The target is a bacterial cupin domain-containing protein.

Target sequence: MTFEPCSRSDWHTHPLGQTLIVTSGCGLHQRWGGAIEEIRLGDVVTVGPDEKHWHGAAPTTAMTHIAIQEALDGRAVDWLEKVSDEQYEGERAAASADDE

Starting nanobody, numbered sequentially along the chain: QVQLQESGGGLVQAGGSLRLSCAASGRTEGLVFRGWFRKAPGKEREFVAAIIWELDLIYYADSVKGRFAFSRDNAKNTVYLQMNSLKPEDTAVYYCVAIIDEDEEDGGSEEYQYWGQGTQVTVSS

Modelled complex:
Amino acid sequence: MTFEPCSRSDWHTHPLGQTLIVTSGCGLHQRWGGAIEEIRLGDVVTVGPDEKHWHGAAPTTAMTHIAIQEALDGRAVDWLEKVSDEQYEGERAAASADDE
Amino acid sequence: QVQLQESGGGLVQAGGSLRLSCAASGRTEGLVFRGWFRKAPGKEREFVAAIIWELDLIYYADSVKGRFAFSRDNAKNTVYLQMNSLKPEDTAVYYCVAIIDEDEEDGGSEEYQYWGQGTQVTVSS
Repeated sequence: MTFEPCSRSDWHTHPLGQTLIVTSGCGLHQRWGGAIEEIRLGDVVTVGPDEKHWHGAAPTTAMTHIAIQEALDGRAVDWLEKVSDEQYEGERAAASADDE
Repeated sequence: QVQLQESGGGLVQAGGSLRLSCAASGRTEGLVFRGWFRKAPGKEREFVAAIIWELDLIYYADSVKGRFAFSRDNAKNTVYLQMNSLKPEDTAVYYCVAIIDEDEEDGGSEEYQYWGQGTQVTVSS
């Protein structure tokens, strides 16, 4: 899956969680209520069951990832609302921010 | 259209080793990903190790780094997981997974995710 710069998923959940493996570029990931985190080549992101989140590409760089999720009773994802421009541009865990 | 066959599981004492194999058959053109997940009773399925096929990039979960080694044999269309220094917490059913990019008749492409049936690994203390 490749996201073009600025492009992103809707907010969503996975009933059995999701594993994201970043293979190219620079992506963004946000758990509901958390700061936006950068994700890059070599990163593996694990999202727990029913944990609301989104992911996409950074503003200037496309991002490619593999997504692995299992279906529960035929559903692998529950799509929620769109990620607004304000949310996409929200608080980031900047490169100078600590890892906490 | 793709079938995955795991083998190599079994019972082993802590500190021991096992080597898992996952052979793929069927239509494997468009392969983009091969990997291993595991499921222990009462826990969520957990990522273990994987390779991005054309880039030959290998990823490991932190819990197995330095103990497990992923490898591939292109001629046999098989991937391996060498599991060393096994611990009781490694006890799980291990599943292999493959992702294949398939061209649709409408000119698009879709990523299809295939899973094996699983192989039991039991590590006794």

All structures and outcomes here are computed rather than measured, with each effect judged by comparing predicted interfaces.

The first mutant changes F to Y at position 33 in CDR1 and Y to L at position 59 in CDR2. F33 rests against target I21, I66 and I68, while Y59 lies on target I21, G42 and V44 and hydrogen-bonds to the backbone of V22. In terms of predicted binding, the pair is a step backward from the starting design, which remains the running best. The model cannot place the mutant reliably. A new hydroxyl among isoleucines could be costly, as could losing the one at 59.

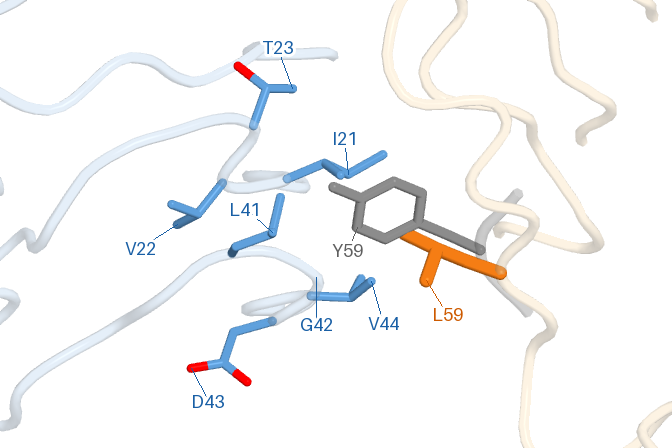
Y to L at position 59 near target I21, V22, G42 and V44, with the old side chain gray, the new one orange and target residues blue. In every panel, a dashed line is a polar contact in that particular model; the discussion ignores those that don't recur across predictions.

The next mutant changes I to V at position 52 in CDR2 and, in CDR3, I to V at position 99 and Q to N at position 113. I52 contacts target T23, I99 grazes target I66, A67 and I68, and Q113 meets target I68 and hydrogen-bonds to the Q69 backbone. Think of this set as a predicted upgrade to binding; it becomes the running best. Both valines contact target I66, V52 retains T23, and N113 bonds to the backbone at both A67 and Q69. Shorter side chains may let the surfaces settle closer, though no replacement can be credited alone.

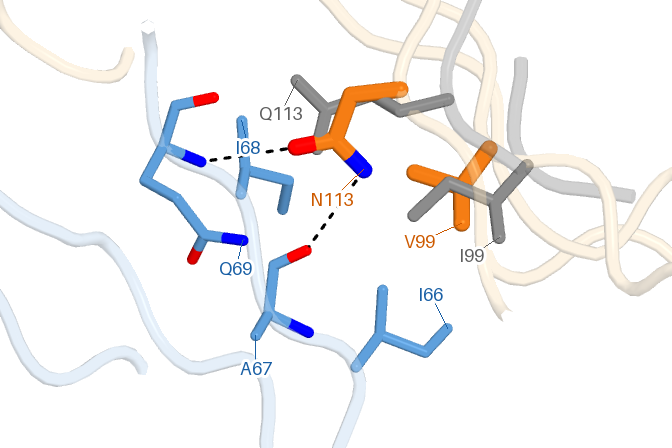
Q to N at position 113 and I to V at position 99, beside target I66, A67, I68 and Q69.

Next, F goes to V at position 33, on the three target isoleucines, and V to R at position 97 in CDR3, which only brushes target I68. For this binder, the pair is predicted to hinder binding severely, and it is dropped. No dependable pose emerges. Burying a long, charged arginine beside a hydrophobic patch is a plausible cause, but the valine's share is unknown.

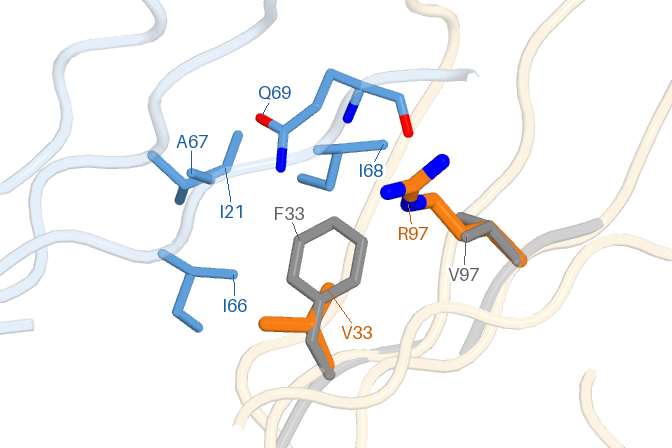
F to V at position 33 and V to R at position 97, laid onto the earlier design's pose near target I21, I66 and I68.

Another mutant changes V to W at position 99, against target I66, and N to V at position 113, the partner of the target's A67 and Q69 backbone. Under these replacements, modelled binding is worse, so the running best stands. W99 contacts target I68 instead of I66, and V113 hardly reaches Q69. Valine has no amide for hydrogen bonding, and tryptophan may be too bulky here.

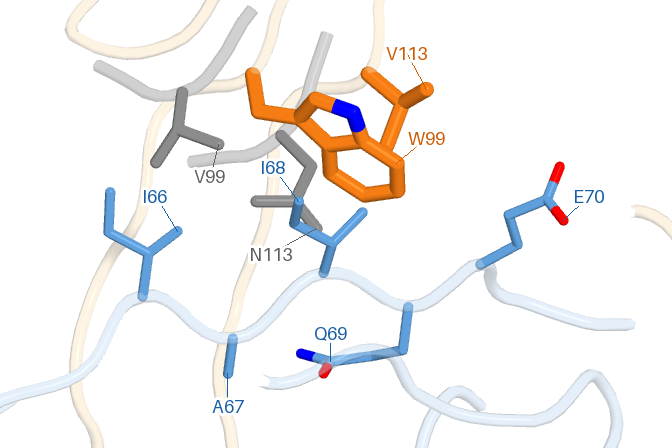
V to W at position 99 and N to V at position 113, beside target I66 through E70.

Two conservative replacements follow: L to I at position 57 in CDR2, which skims target L41, and D to E at position 103 in CDR3, which has no lasting target contact. Predicted binding holds, and the running best is unchanged. Neither new residue engages the target steadily, so probably little is at stake.

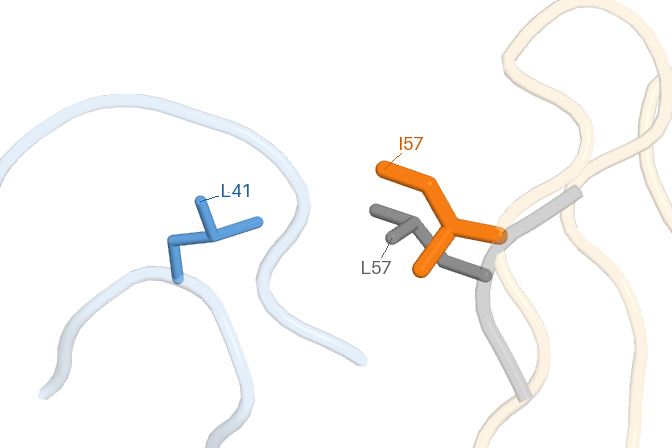
L to I at position 57, near target L41.

The following mutant changes F to W at position 33, on the isoleucine patch, and E to Y at position 111 in CDR3, which hydrogen-bonds to the backbone of target M1. Its affinity is estimated to be far lower than that of the running best, and it is set aside. The model finds no convincing placement. The larger ring may crowd the patch, although losing the glutamate could also matter.

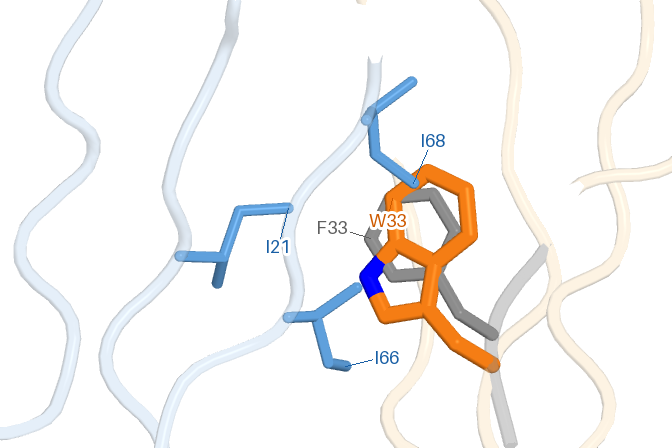
F to W at position 33, beside target I21, I66 and I68.

In CDR1, L now goes to I at position 31, which has no stable target contact, and F to A at position 33, which covers target I21, I66 and I68. In terms of predicted binding, this is an improvement, and it becomes the running best. I31 stays clear of the target, and A33 touches only I66. However, binder V32 now packs against target I66, and binder V97 and V99 against I68. Removing the ring may let these neighbors close in. Size alone is not a proven explanation, since valine at 33 fared badly alongside R97.

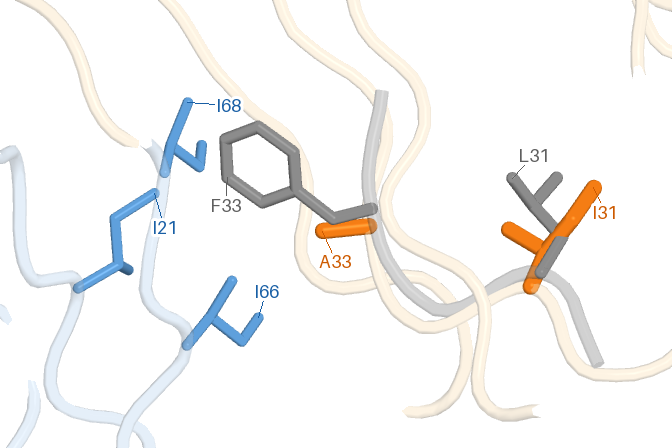
F to A at position 33 and L to I at position 31, with target I21, I66 and I68.

The next pair is Y to K at position 59 and N to F at position 113. Y59 bonds to the target's V22 backbone, and N113 to its A67 and Q69 backbone. Think of this as a large predicted downgrade to binding; it is not kept. K59 bonds to target G42 instead and leaves I21, while F113 lies along target A67, I68 and Q69 without hydrogen bonds. Binder E111 also loses a bond to target A67. Packing, including a new contact between binder L55 and target T23, apparently cannot repay these losses.

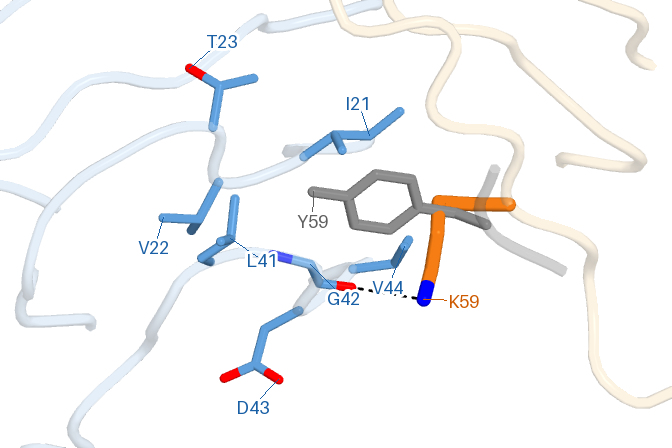
Y to K at position 59, near target I21, V22, G42 and V44.

Then E goes to R at position 111 and N to S at position 113. E111 contacts target I66, and both residues bond to the target's A67 backbone, with N113 also reaching I68 and Q69. For this binder, the pair is expected to hinder binding, and the running best stays. R111 only grazes target M1, H65 and I66, and S113 only grazes A67 through Q69. Serine is polar but probably too short, and arginine does not reproduce the glutamate's bond.

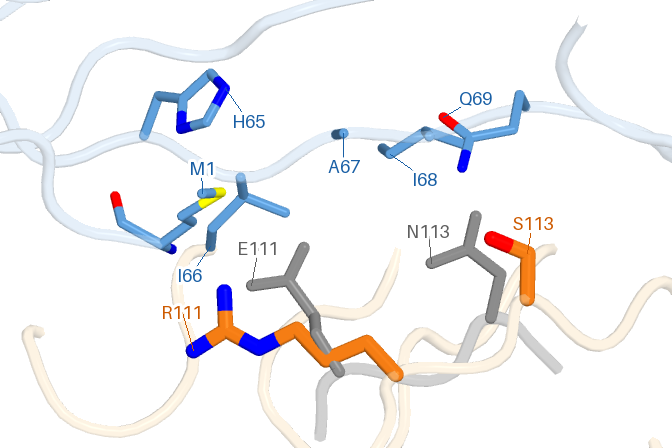
E to R at position 111 and N to S at position 113, with target M1 and H65 through Q69.

Another mutant changes V to I at position 32 in CDR1, against target I66, and I to T at position 100 in CDR3, which makes no regular target contact. Under these replacements, predicted binding is better, and both are carried forward. I32 touches target I66 only lightly, and T100 remains out of contact, so the contacts do not explain the gain.

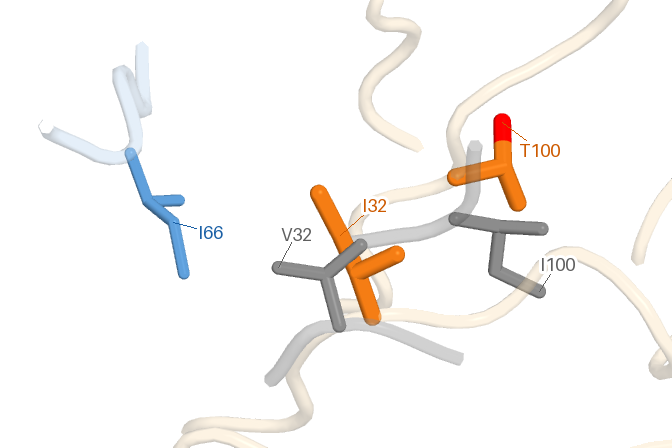
V to I at position 32 and I to T at position 100, with target I66.

Three replacements come together next: I to N at position 32, Y to E at position 59 and E to T at position 111. I32 brushes target I66, Y59 contacts target I21, V22, G42 and V44, and E111 bonds to the target backbone at M1 and A67. Modelled binding worsens, and none is kept. N32 still brushes I66, E59 retains only G42 and V44, and T111 scarcely meets A67. Lost hydrogen bonds and a charge beside hydrophobic residues may both contribute.

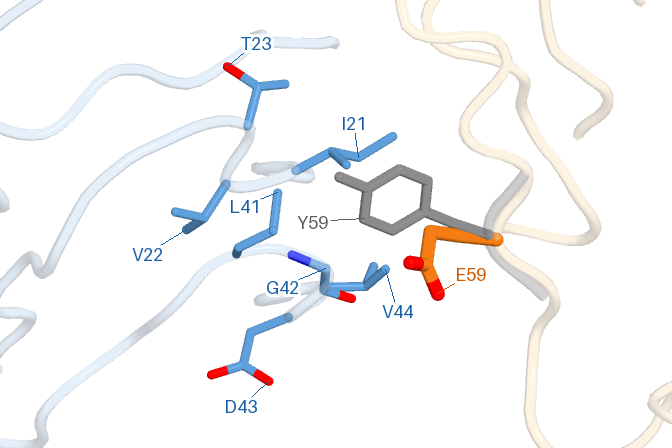
Y to E at position 59, near target I21, V22, G42 and V44.

In CDR2, V goes to P at position 52, on target T23 and I66, and Y to V at position 59, on target I21, V22, G42 and V44. This mutant's affinity is estimated to be close to that of the running best, which stays in place. Both new residues preserve the packing, and binder L55 gains target T23, although the V22 hydrogen bond disappears. That bond seems dispensable here, perhaps because the nonpolar contacts survive or the new one compensates.

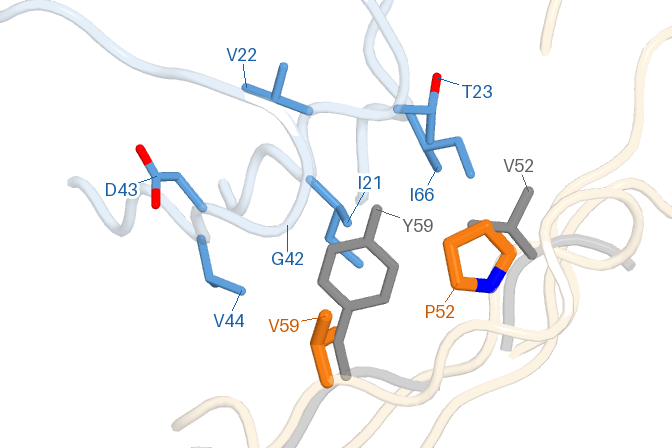
Y to V at position 59 and V to P at position 52, with target I21, T23, V44 and I66.

The next mutant changes Y to H at position 59, the partner of target V22, and N to V at position 113, which bonds to target A67 and Q69. In terms of predicted binding, it is a step backward and is discarded. H59 keeps the tyrosine's packing and bonds to the target's G42 backbone, while V113 merely rests on target I68. The lost bonds at 113 are the likelier cause, since both mutants carrying valine there do worse.

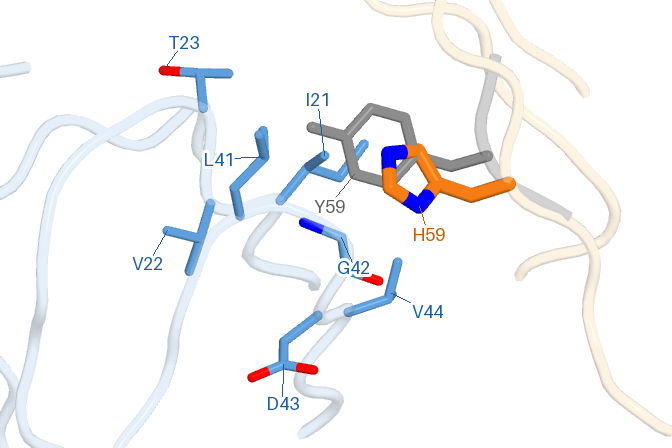
Y to H at position 59, near target I21, V22, G42 and V44.

In CDR3, E goes to I at position 110 and Y to I at position 112, neither starting with a steady target contact. Think of these as neutral for predicted binding; they are not adopted. Both isoleucines remain off the interface, though binder I32 settles against target I66. Hydrophobic side chains probably add little where they meet no partner.

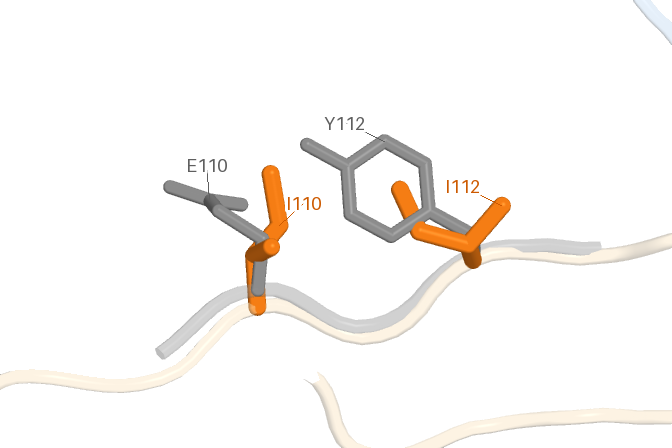
E to I at position 110 and Y to I at position 112, with no target residue close enough to draw.

A further mutant changes W to F at position 53 in CDR2 and E to P at position 105 in CDR3, both lacking persistent target contacts. For this binder, the pair is predicted to help binding, and it becomes the running best. Neither new residue engages the target. Elsewhere, binder L55 gains target T23, binder A33 leaves target I66, and binder E111 gains I66 while losing its bond to target M1. An indirect change in loop shape is possible, but the contacts give no clear reason.

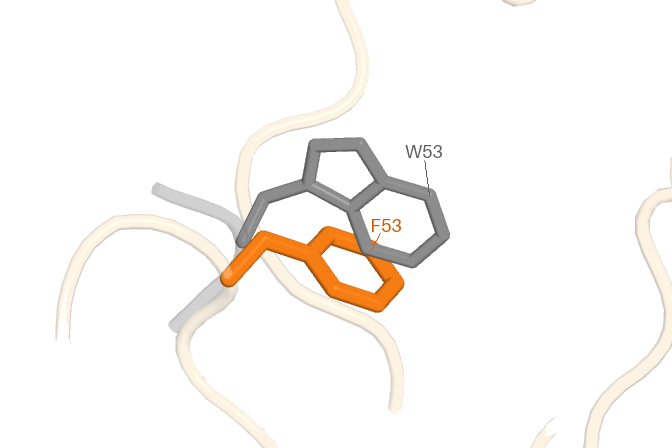
W to F at position 53, with no target residue close enough to draw.

Next come V to I at position 97, against target I68, and N to L at position 113, bonded to target A67 and Q69. Under these replacements, computed binding is worse, and the running best stands. I97 only skims I68, and L113 packs against it without hydrogen bonds. Binder Y59 gains target D43, but binder W115 loses both target I68 and its bond to the Q69 backbone. Losing the asparagine may loosen this whole edge.

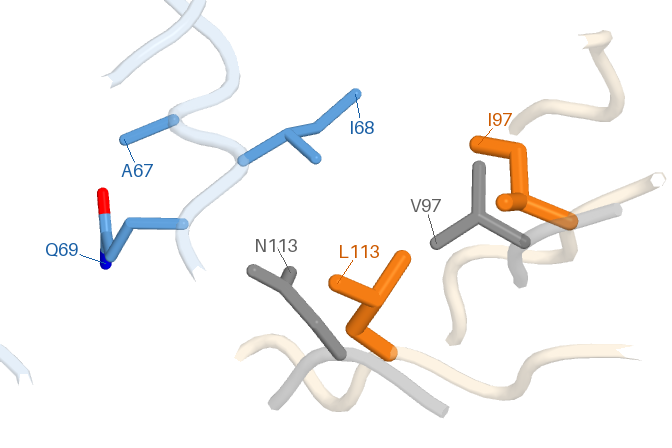
N to L at position 113 and V to I at position 97, beside target A67, I68 and Q69.

The overall best is the mutant that adds F53 and P105 to the earlier I31, I32, A33, V52, V99, T100 and N113. It is predicted to bind far better than the starting design, with moderate confidence in the modelled interface.

Final sequence: QVQLQESGGGLVQAGGSLRLSCAASGRTEGIIARGWFRKAPGKEREFVAAIVFELDLIYYADSVKGRFAFSRDNAKNTVYLQMNSLKPEDTAVYYCVAVTDEDEPDGGSEEYNYWGQGTQVTVSS

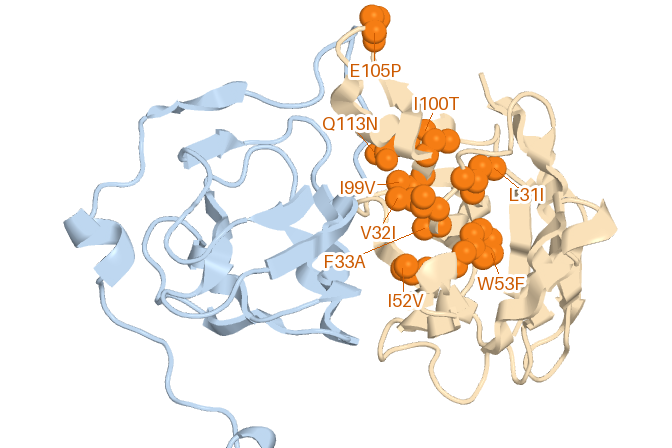
The final complex, with the target pale blue, the binder pale orange and side chains that differ from the start as orange spheres.

The predictions favor compact nonpolar side chains around target I66 and I68, supplied by binder I32, V52, V97 and V99, with a small alanine at 33. Beside that patch they favor polar groups that reach the target backbone: binder E111 for A67, and N113 for A67 and Q69. Every mutant that replaces either residue does worse, although each also carries another change. Binder position 59 appears to need a side chain that covers target I21, G42 and V44; tyrosine does so, and valine is tolerated alongside P52. Binder V52 and L55 cover target T23.

The framework contacts, never varied, complete the modelled interface: binder F37 and F47 on target T19, binder W115 along target I68 to E70, binder E44 on target P49, and a salt bridge from binder R45 to target E70. The predictions argue against large rings at binder positions 33 and 99, charges at 59 and 97, and trading the hydrogen bonds at 111 and 113 for nonpolar bulk.